# Shaping a minibinder against a SPOR domain-containing protein

The target is a SPOR domain-containing protein from a Bacteroidales bacterium.

Target sequence: MKLIRLCSILLTACVLLSSCDAVRAMLGKPTSEDLEKLRLEQEAARQQAKLDSIAALQAEIDRIAAEQEAAAHKVSSRYYVAMGGFKVPENAVNYKDYLEKQGYDILAVRFKTGYDVLLTSGTDNYYEALRSMYKFMEYEKTCPYDIWIYDTKTAIHE

Starting binder sequence: GVRAAFERLRRKFAAFVREYGGRIDPADLAEAERAQGEVEAALADPSVSVDEARKKYFRWYRALVEIAPKLGIPQSELGLQ

A model of the two together, with the target as the first chain:
């Protein structure tokens, strides 16, 4: 009778303890603390990945700005052929890369209007610029429909 | 596309002709109008490729660009910027 009561108390204690983290750890099962730690680590990893992505975007923005500033110091001719205006800087970069692969020498500059503009074929002779523009219109399949001659005397680049 | 670019520039050129029409060389105006008609025909014909319509647009654009320097006025008066 005493032995049966003691066994009953031990079984009850074991059942009550089986729901706690200490018993789960002894059985090699993940504790409630282990599961919460994993969840927090996954959240931290997602947040870090988001921060890394933001930092990479900011670095690309800074690189583009530095290239535009350097290109503005290289604007030395009176006339340029302007190969489009781009509100989104990445579109200007992508088109510049394409044109450079075709052999063009491109300056990407920021206009005071807030557009990025691709300049090429710099010259002090208006009719030479015009001939260059006509060559783009004839031979370049991606020639923008609003191609024009930028006169730097208007000084609308930054 | 080419249709939107054509319609925008056509309106600006019509306004330019209203303002400067008496000063434009009649031969230059006739050539610009002829080239405009070719663009209109190309855009109206579904068998004409985008590339062919694009070539006609740029021929017309060249005709317009040649007018402003002869009047001694900046290219921007044609709305080409």
């Amino acid at each position: 009778m005493k032995l049966i009561r003691l066994c009953s108390i031990l079984l009850t204690a074991c059942v009550l303890l089986s729901s706690c983290d200490a018993v789960r750890a002894m059985l090699g099962k993940p504790t409630s603390e282990d599961l919460e730690k994993l969840r927090l680590e996954q959240e931290a990893a997602r947040q870090q990945a988001k921060l890394d992505s933001i930092a990479a975007l900011q670095a690309e923005i800074d690189r583009i700005a530095a290239e535009q500033e350097a290109a503005a110091h290289k604007v030395s001719s009176r006339y340029y052929v302007a190969m489009g205006g781009f509100k989104v800087p990445e579109n200007a970069v992508n088109y510049k890369d394409y044109l450079e692969k075709q052999g063009y020498d491109i300056l990407a500059v920021r206009f005071k209007t807030g557009y990025d503009v691709l300049l090429t074929s710099g010259t002090d002779n208006y009719y030479e610029a015009l001939r260059s523009m006509y060559k783009f219109m004839e031979y370049e399949k991606t020639c923008p429909y609003d191609i024009w001659i930028y006169d730097t005397k208007t000084a609308i680049h930054e | 596309g080419v249709r939107a670019a054509f319609e925008r520039l056509r309106r600006k050129f019509a306004a330019f002709v209203r303002e400067y029409g008496g000063r434009i060389d009649p031969a230059d105006l006739a050539e610009a109008e002829r080239a405009q008609g070719e663009v209109e025909a190309a855009l109206a014909d579904p068998s004409v490729s985008v590339d062919e319509a694009r070539k006609k647009y740029f021929r017309w654009y060249r005709a317009l660009v040649e007018i402003a320097p002869k009047l001694g006025i900046p290219q921007s008066e044609l709305g080409l910027q």

All structures and binding effects described here come from calculation, not from measurement.

## The helical contacts, from target Y126 to Y145

The first variant changes P to A at binder position 69, in helix 3, and predicted affinity is higher. P69 rests against target Y126, whereas A69 only grazes target Y127 and L130, and binder V65 gains a contact with target Y134. Alanine suits a helix better than proline does, which may help this segment settle against the target. This variant becomes the baseline.

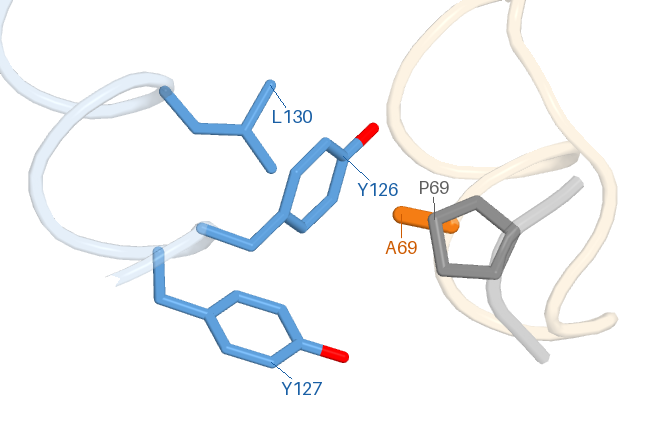
P to A at position 69, with the old side chain gray, the new one orange, and target Y126, Y127 and L130 blue. These views use one predicted model apiece and draw its polar contacts as dashes; the discussion ignores those that don't recur across predictions.

Changing V to I at position 2, in helix 1, leaves predicted affinity about the same. Both side chains lie against target Y145, and the extra carbon appears to add little. The baseline keeps V2.

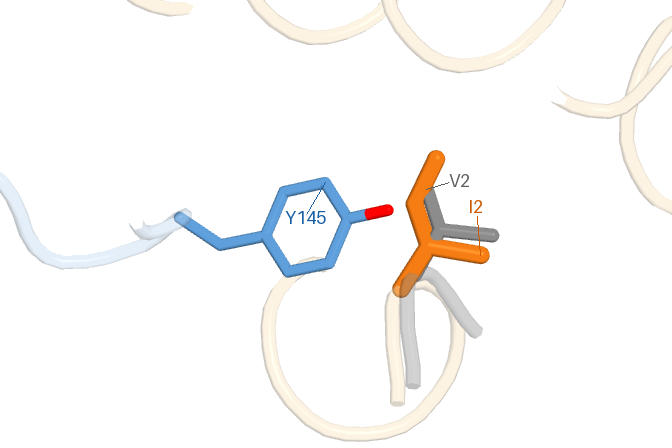
V to I at position 2, beside target Y145.

With R to V at position 62, in helix 3, the binder is predicted to bind more weakly. Both residues touch target Y134, so the contacts alone do not explain the loss. Arginine's length or charge may matter, and R62 stays.

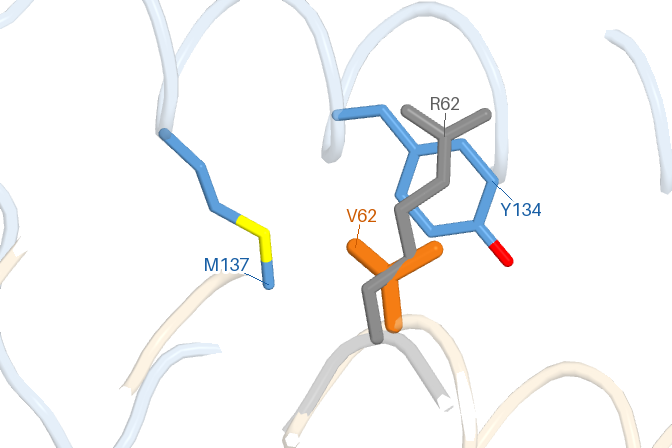
R to V at position 62, with target Y134 and M137.

One helical turn along, E to K at position 66 is strongly disfavored by the calculation. E66 both lies against target Y134 and hydrogen-bonds to it, while K66 finds no stable partner. A carboxylate can accept a hydrogen bond from a tyrosine hydroxyl and a charged lysine cannot, which probably contributes. The edit is dropped.

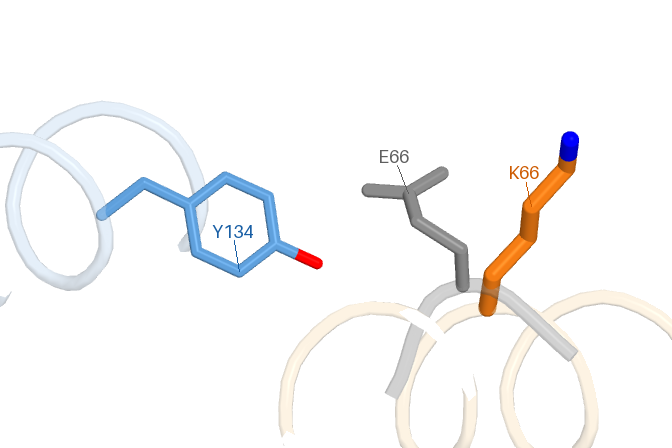
E to K at position 66, near target Y134.

Back in helix 1, A to V at position 5 scores about level with the baseline. Valine meets target Y145 just as alanine does, suggesting again that a little more bulk beside this ring offers no advantage. A5 is retained.

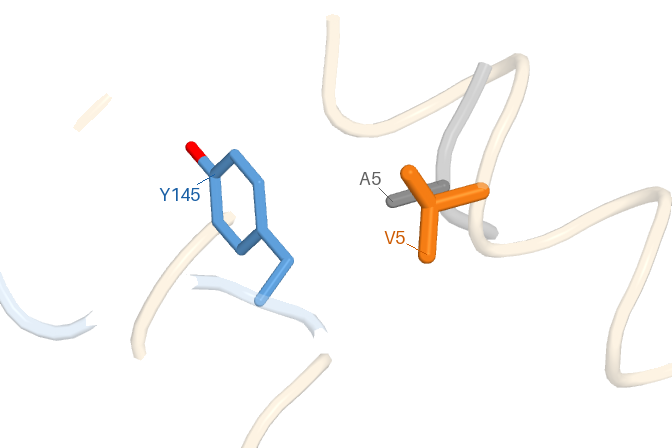
A to V at position 5, beside target Y145.

## Around target Y134, M137 and W148

The next variant changes Y to L at position 61, in helix 3, and the modelled interaction gets stronger. Y61 touches target M137 and I147 and hydrogen-bonds to the I147 backbone; L61 keeps only the M137 contact. The lost contacts do not account for a gain, but a smaller aliphatic side chain may fit beside the methionine more easily than a rigid ring. The baseline now carries L61 and A69.

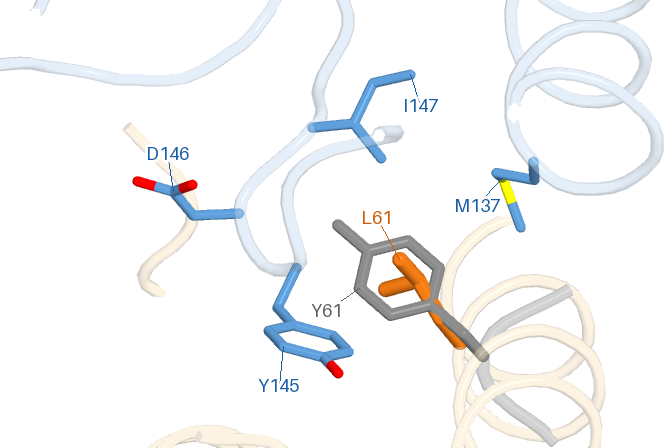
Y to L at position 61, with target M137, Y145, D146 and I147.

In the binder's terminal loop, L to N at position 80 lowers predicted affinity. Leucine lies against target W148, while asparagine instead meets target D146 and hydrogen-bonds to the I147 backbone. Binder Q75 also trades its packing against target I149 for a hydrogen bond to that backbone. The polar contacts apparently fail to repay the lost packing, so L80 stays.

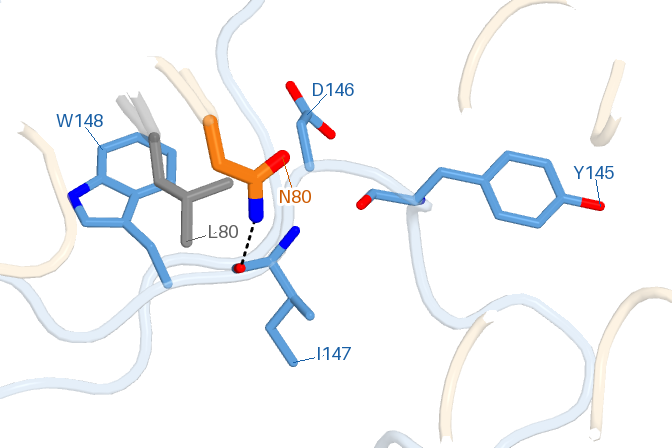
L to N at position 80, with target Y145, D146, I147 and W148.

The variant with R to T at position 62 scores far below the baseline. R62 reaches target Y134, but with threonine the calculation cannot place the binder reliably, so there are no new contacts to interpret. A short, branched side chain plausibly makes a poor substitute for a long, charged one. The edit is set aside.

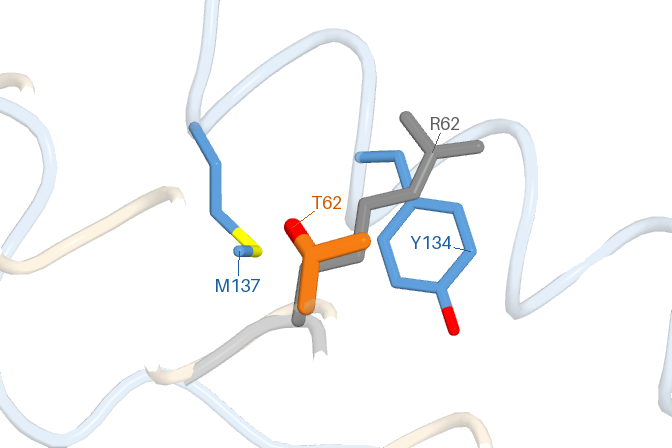
R to T at position 62, overlaid on the baseline's pose, with target Y134 and M137.

Changing E to H at position 66 makes the modelled interaction much weaker. Histidine holds no lasting contact with the target, so the hydrogen bond and packing with target Y134 disappear. Binder Q75 again shifts from target I149 to the I147 backbone. Although histidine can form hydrogen bonds, it seems to lack the reach or charge needed here, and E66 remains.

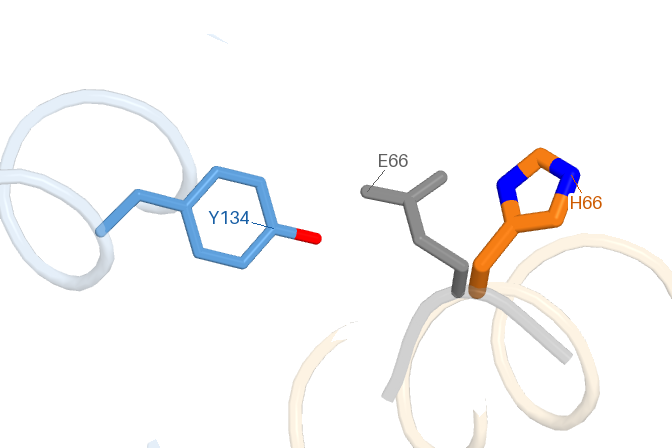
E to H at position 66, near target Y134.

The calculation neither favors nor disfavors L to K at position 61. Lysine preserves the contact with target M137, reaches I147, and hydrogen-bonds to the backbones of target Y145 and I147. The cost of partly burying a charge may cancel what those bonds provide. The baseline keeps L61.

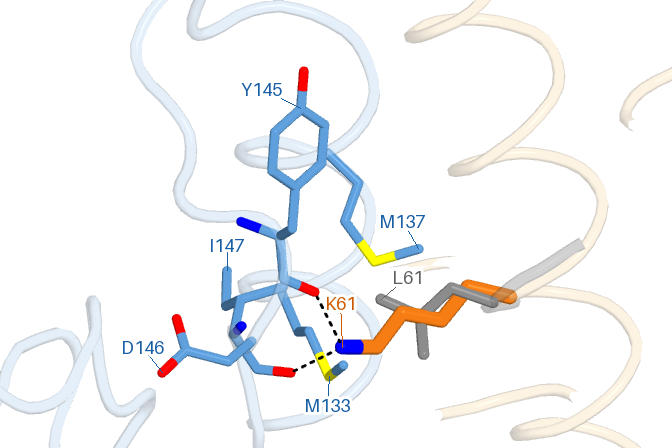
L to K at position 61, with target M133, M137, Y145, D146 and I147.

At the binder's C terminus, Q to L at position 81 gives a lower predicted affinity. Leucine keeps the contact with target W148 and adds target F111, while binder Q75 exchanges its packing against target I149 for a bond to the I147 backbone. That rearrangement might outweigh the added hydrophobic contact, though the cause is uncertain. Q81 is kept.

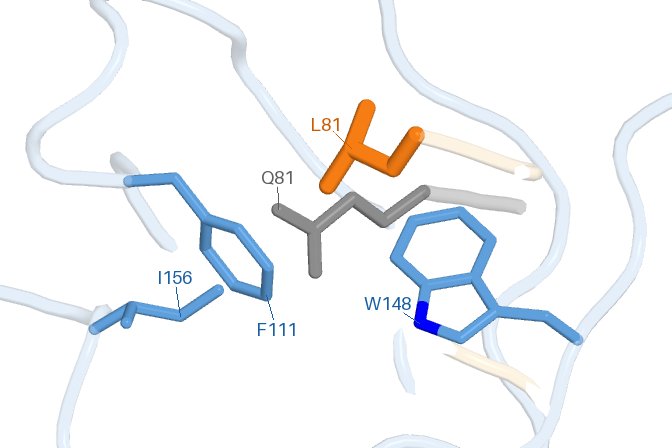
Q to L at position 81, with target F111, W148 and I156.

With E to Y at position 66, the binder is predicted to bind far more weakly. The new ring only brushes target Y134, and glutamate's hydrogen bond is gone. Like lysine and histidine, tyrosine seems unable to stand in for the carboxylate, and the baseline is unchanged.

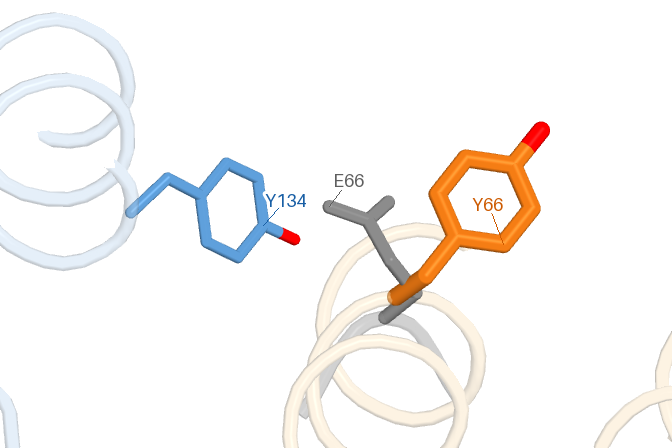
E to Y at position 66, near target Y134.

Predicted affinity hardly moves on changing L to M at position 61. Methionine touches target I147 as well as leucine's partner, M137. The site appears to accommodate several nonaromatic side chains without rewarding extra reach. L61 is carried forward.

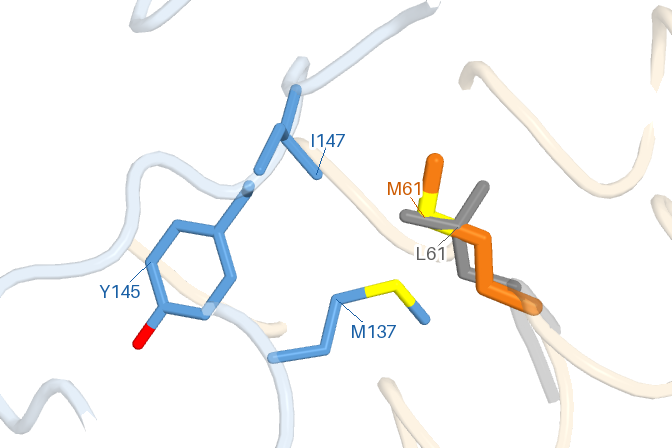
L to M at position 61, with target M137, Y145 and I147.

The edit R to L at position 62 is heavily disfavored by the calculation. Where arginine rests against target Y134, the leucine variant has no dependable bound arrangement. Leucine forms helices readily, so the poor helix propensity of valine and threonine is unlikely to be the whole story at this position. All three lack arginine's long, charged side chain, which is retained.

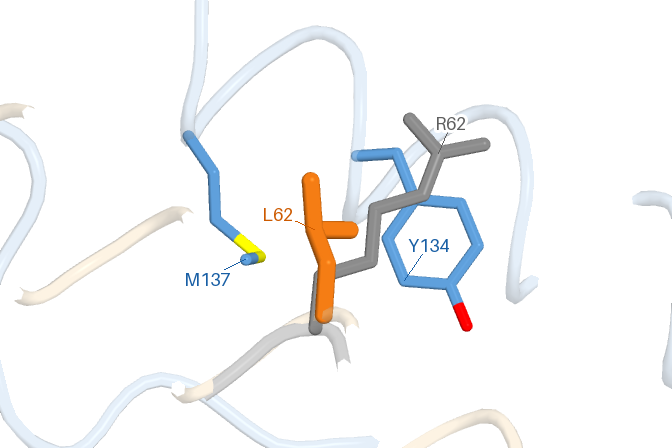
R to L at position 62, overlaid on the baseline's pose, with target Y134 and M137.

## Along the face of binder helix 3

A variant with A to Y at position 69 scores below the baseline. Alanine skims target Y126, Y127 and L130, whereas tyrosine presses against them and hydrogen-bonds to Y127. Binder Q75 also gives up packing against target I149 for a bond to the I147 backbone. A large residue here may disturb how the rest of the binder sits, and A69 stays.

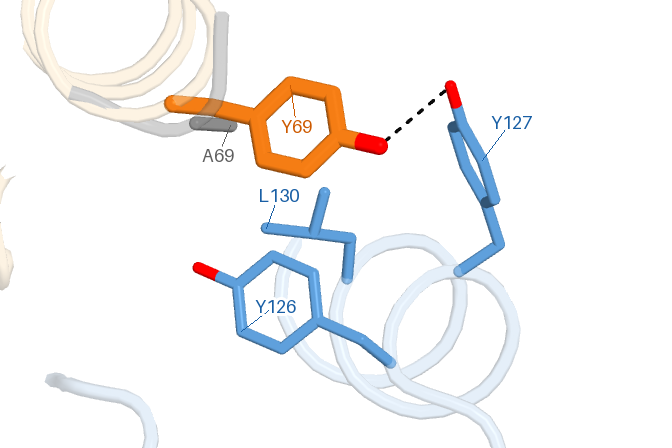
A to Y at position 69, with target Y126, Y127 and L130.

Changing F to I at position 58 sharply lowers predicted affinity. F58 nestles among target M137, C143, P144 and Y145, but with isoleucine the binder's placement becomes uncertain. The broad, flat ring probably fills this patch in a way that a smaller, branched side chain cannot. F58 is kept.

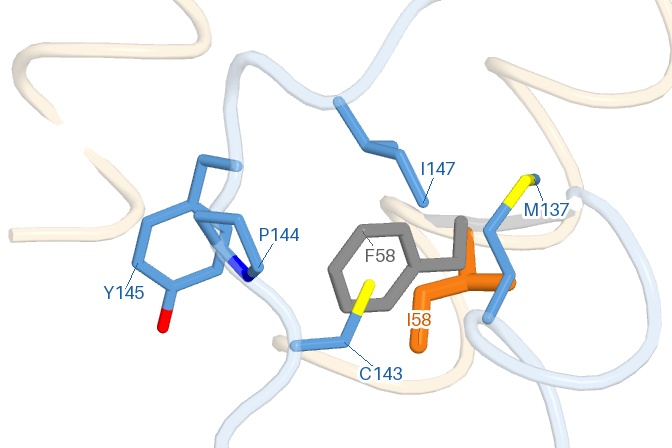
F to I at position 58, overlaid on the baseline's pose, with target M137, C143, P144, Y145 and I147.

With L to W at position 61, the modelled interaction gets much weaker. Tryptophan keeps the contact with target M137 and adds a hydrogen bond to the I147 backbone, so no missing contact explains the drop. Tyrosine makes a similar bond and also scores below leucine, suggesting that bulky rings crowd this site. The edit is not adopted.

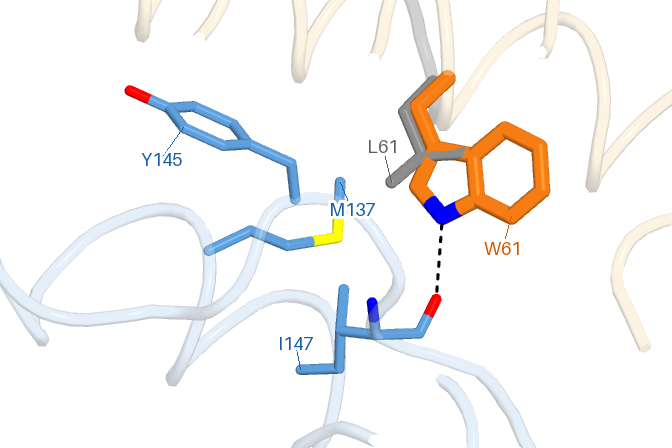
L to W at position 61, with target M137, Y145 and I147.

## The interface as a whole

The best design combines P to A at position 69 with Y to L at position 61, and it is predicted to bind far more tightly than the starting binder.

Final binder sequence: GVRAAFERLRRKFAAFVREYGGRIDPADLAEAERAQGEVEAALADPSVSVDEARKKYFRWLRALVEIAAKLGIPQSELGLQ

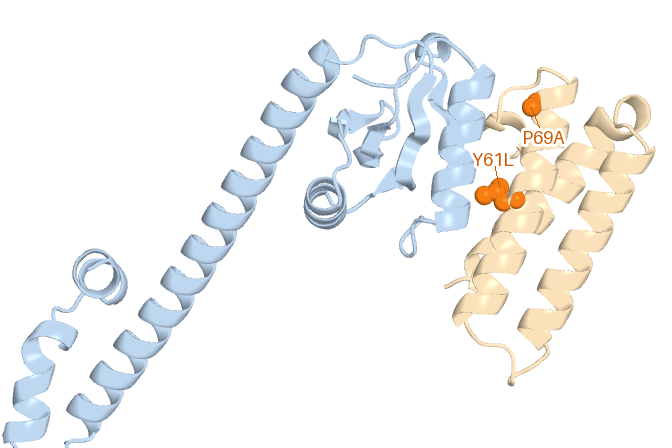
The final complex, with the target pale blue, the binder pale orange, and the side chains that differ from the start as orange spheres.

In the model, binder helix 3 carries most of the interface. The predictions favor an aromatic F58 against the patch around target M137 and Y145, together with a long, positive R62 and a hydrogen-bond-accepting E66 at target Y134. They prefer a nonaromatic residue at position 61, where leucine, methionine and lysine perform alike, and a small, helix-friendly alanine at position 69. Binder R54 and Y57 hydrogen-bond to the backbone of the target loop spanning E140 to Y145, and binder V65 covers target M133 and Y134, although no variant tests these positions.

Outside that helix, small nonpolar residues at binder positions 2 and 5 suffice beside target Y145. The calculation favors a hydrophobic L80 and a polar Q81 at target W148, in an arrangement where binder Q75 lies against target I149.

The predictions argue against replacing R62 or E66, swapping the ring at position 58 for isoleucine, putting proline at position 69, or placing bulky rings at positions 61 and 69. They appear to reward side chains that fit their sites more than side chains that simply add contacts.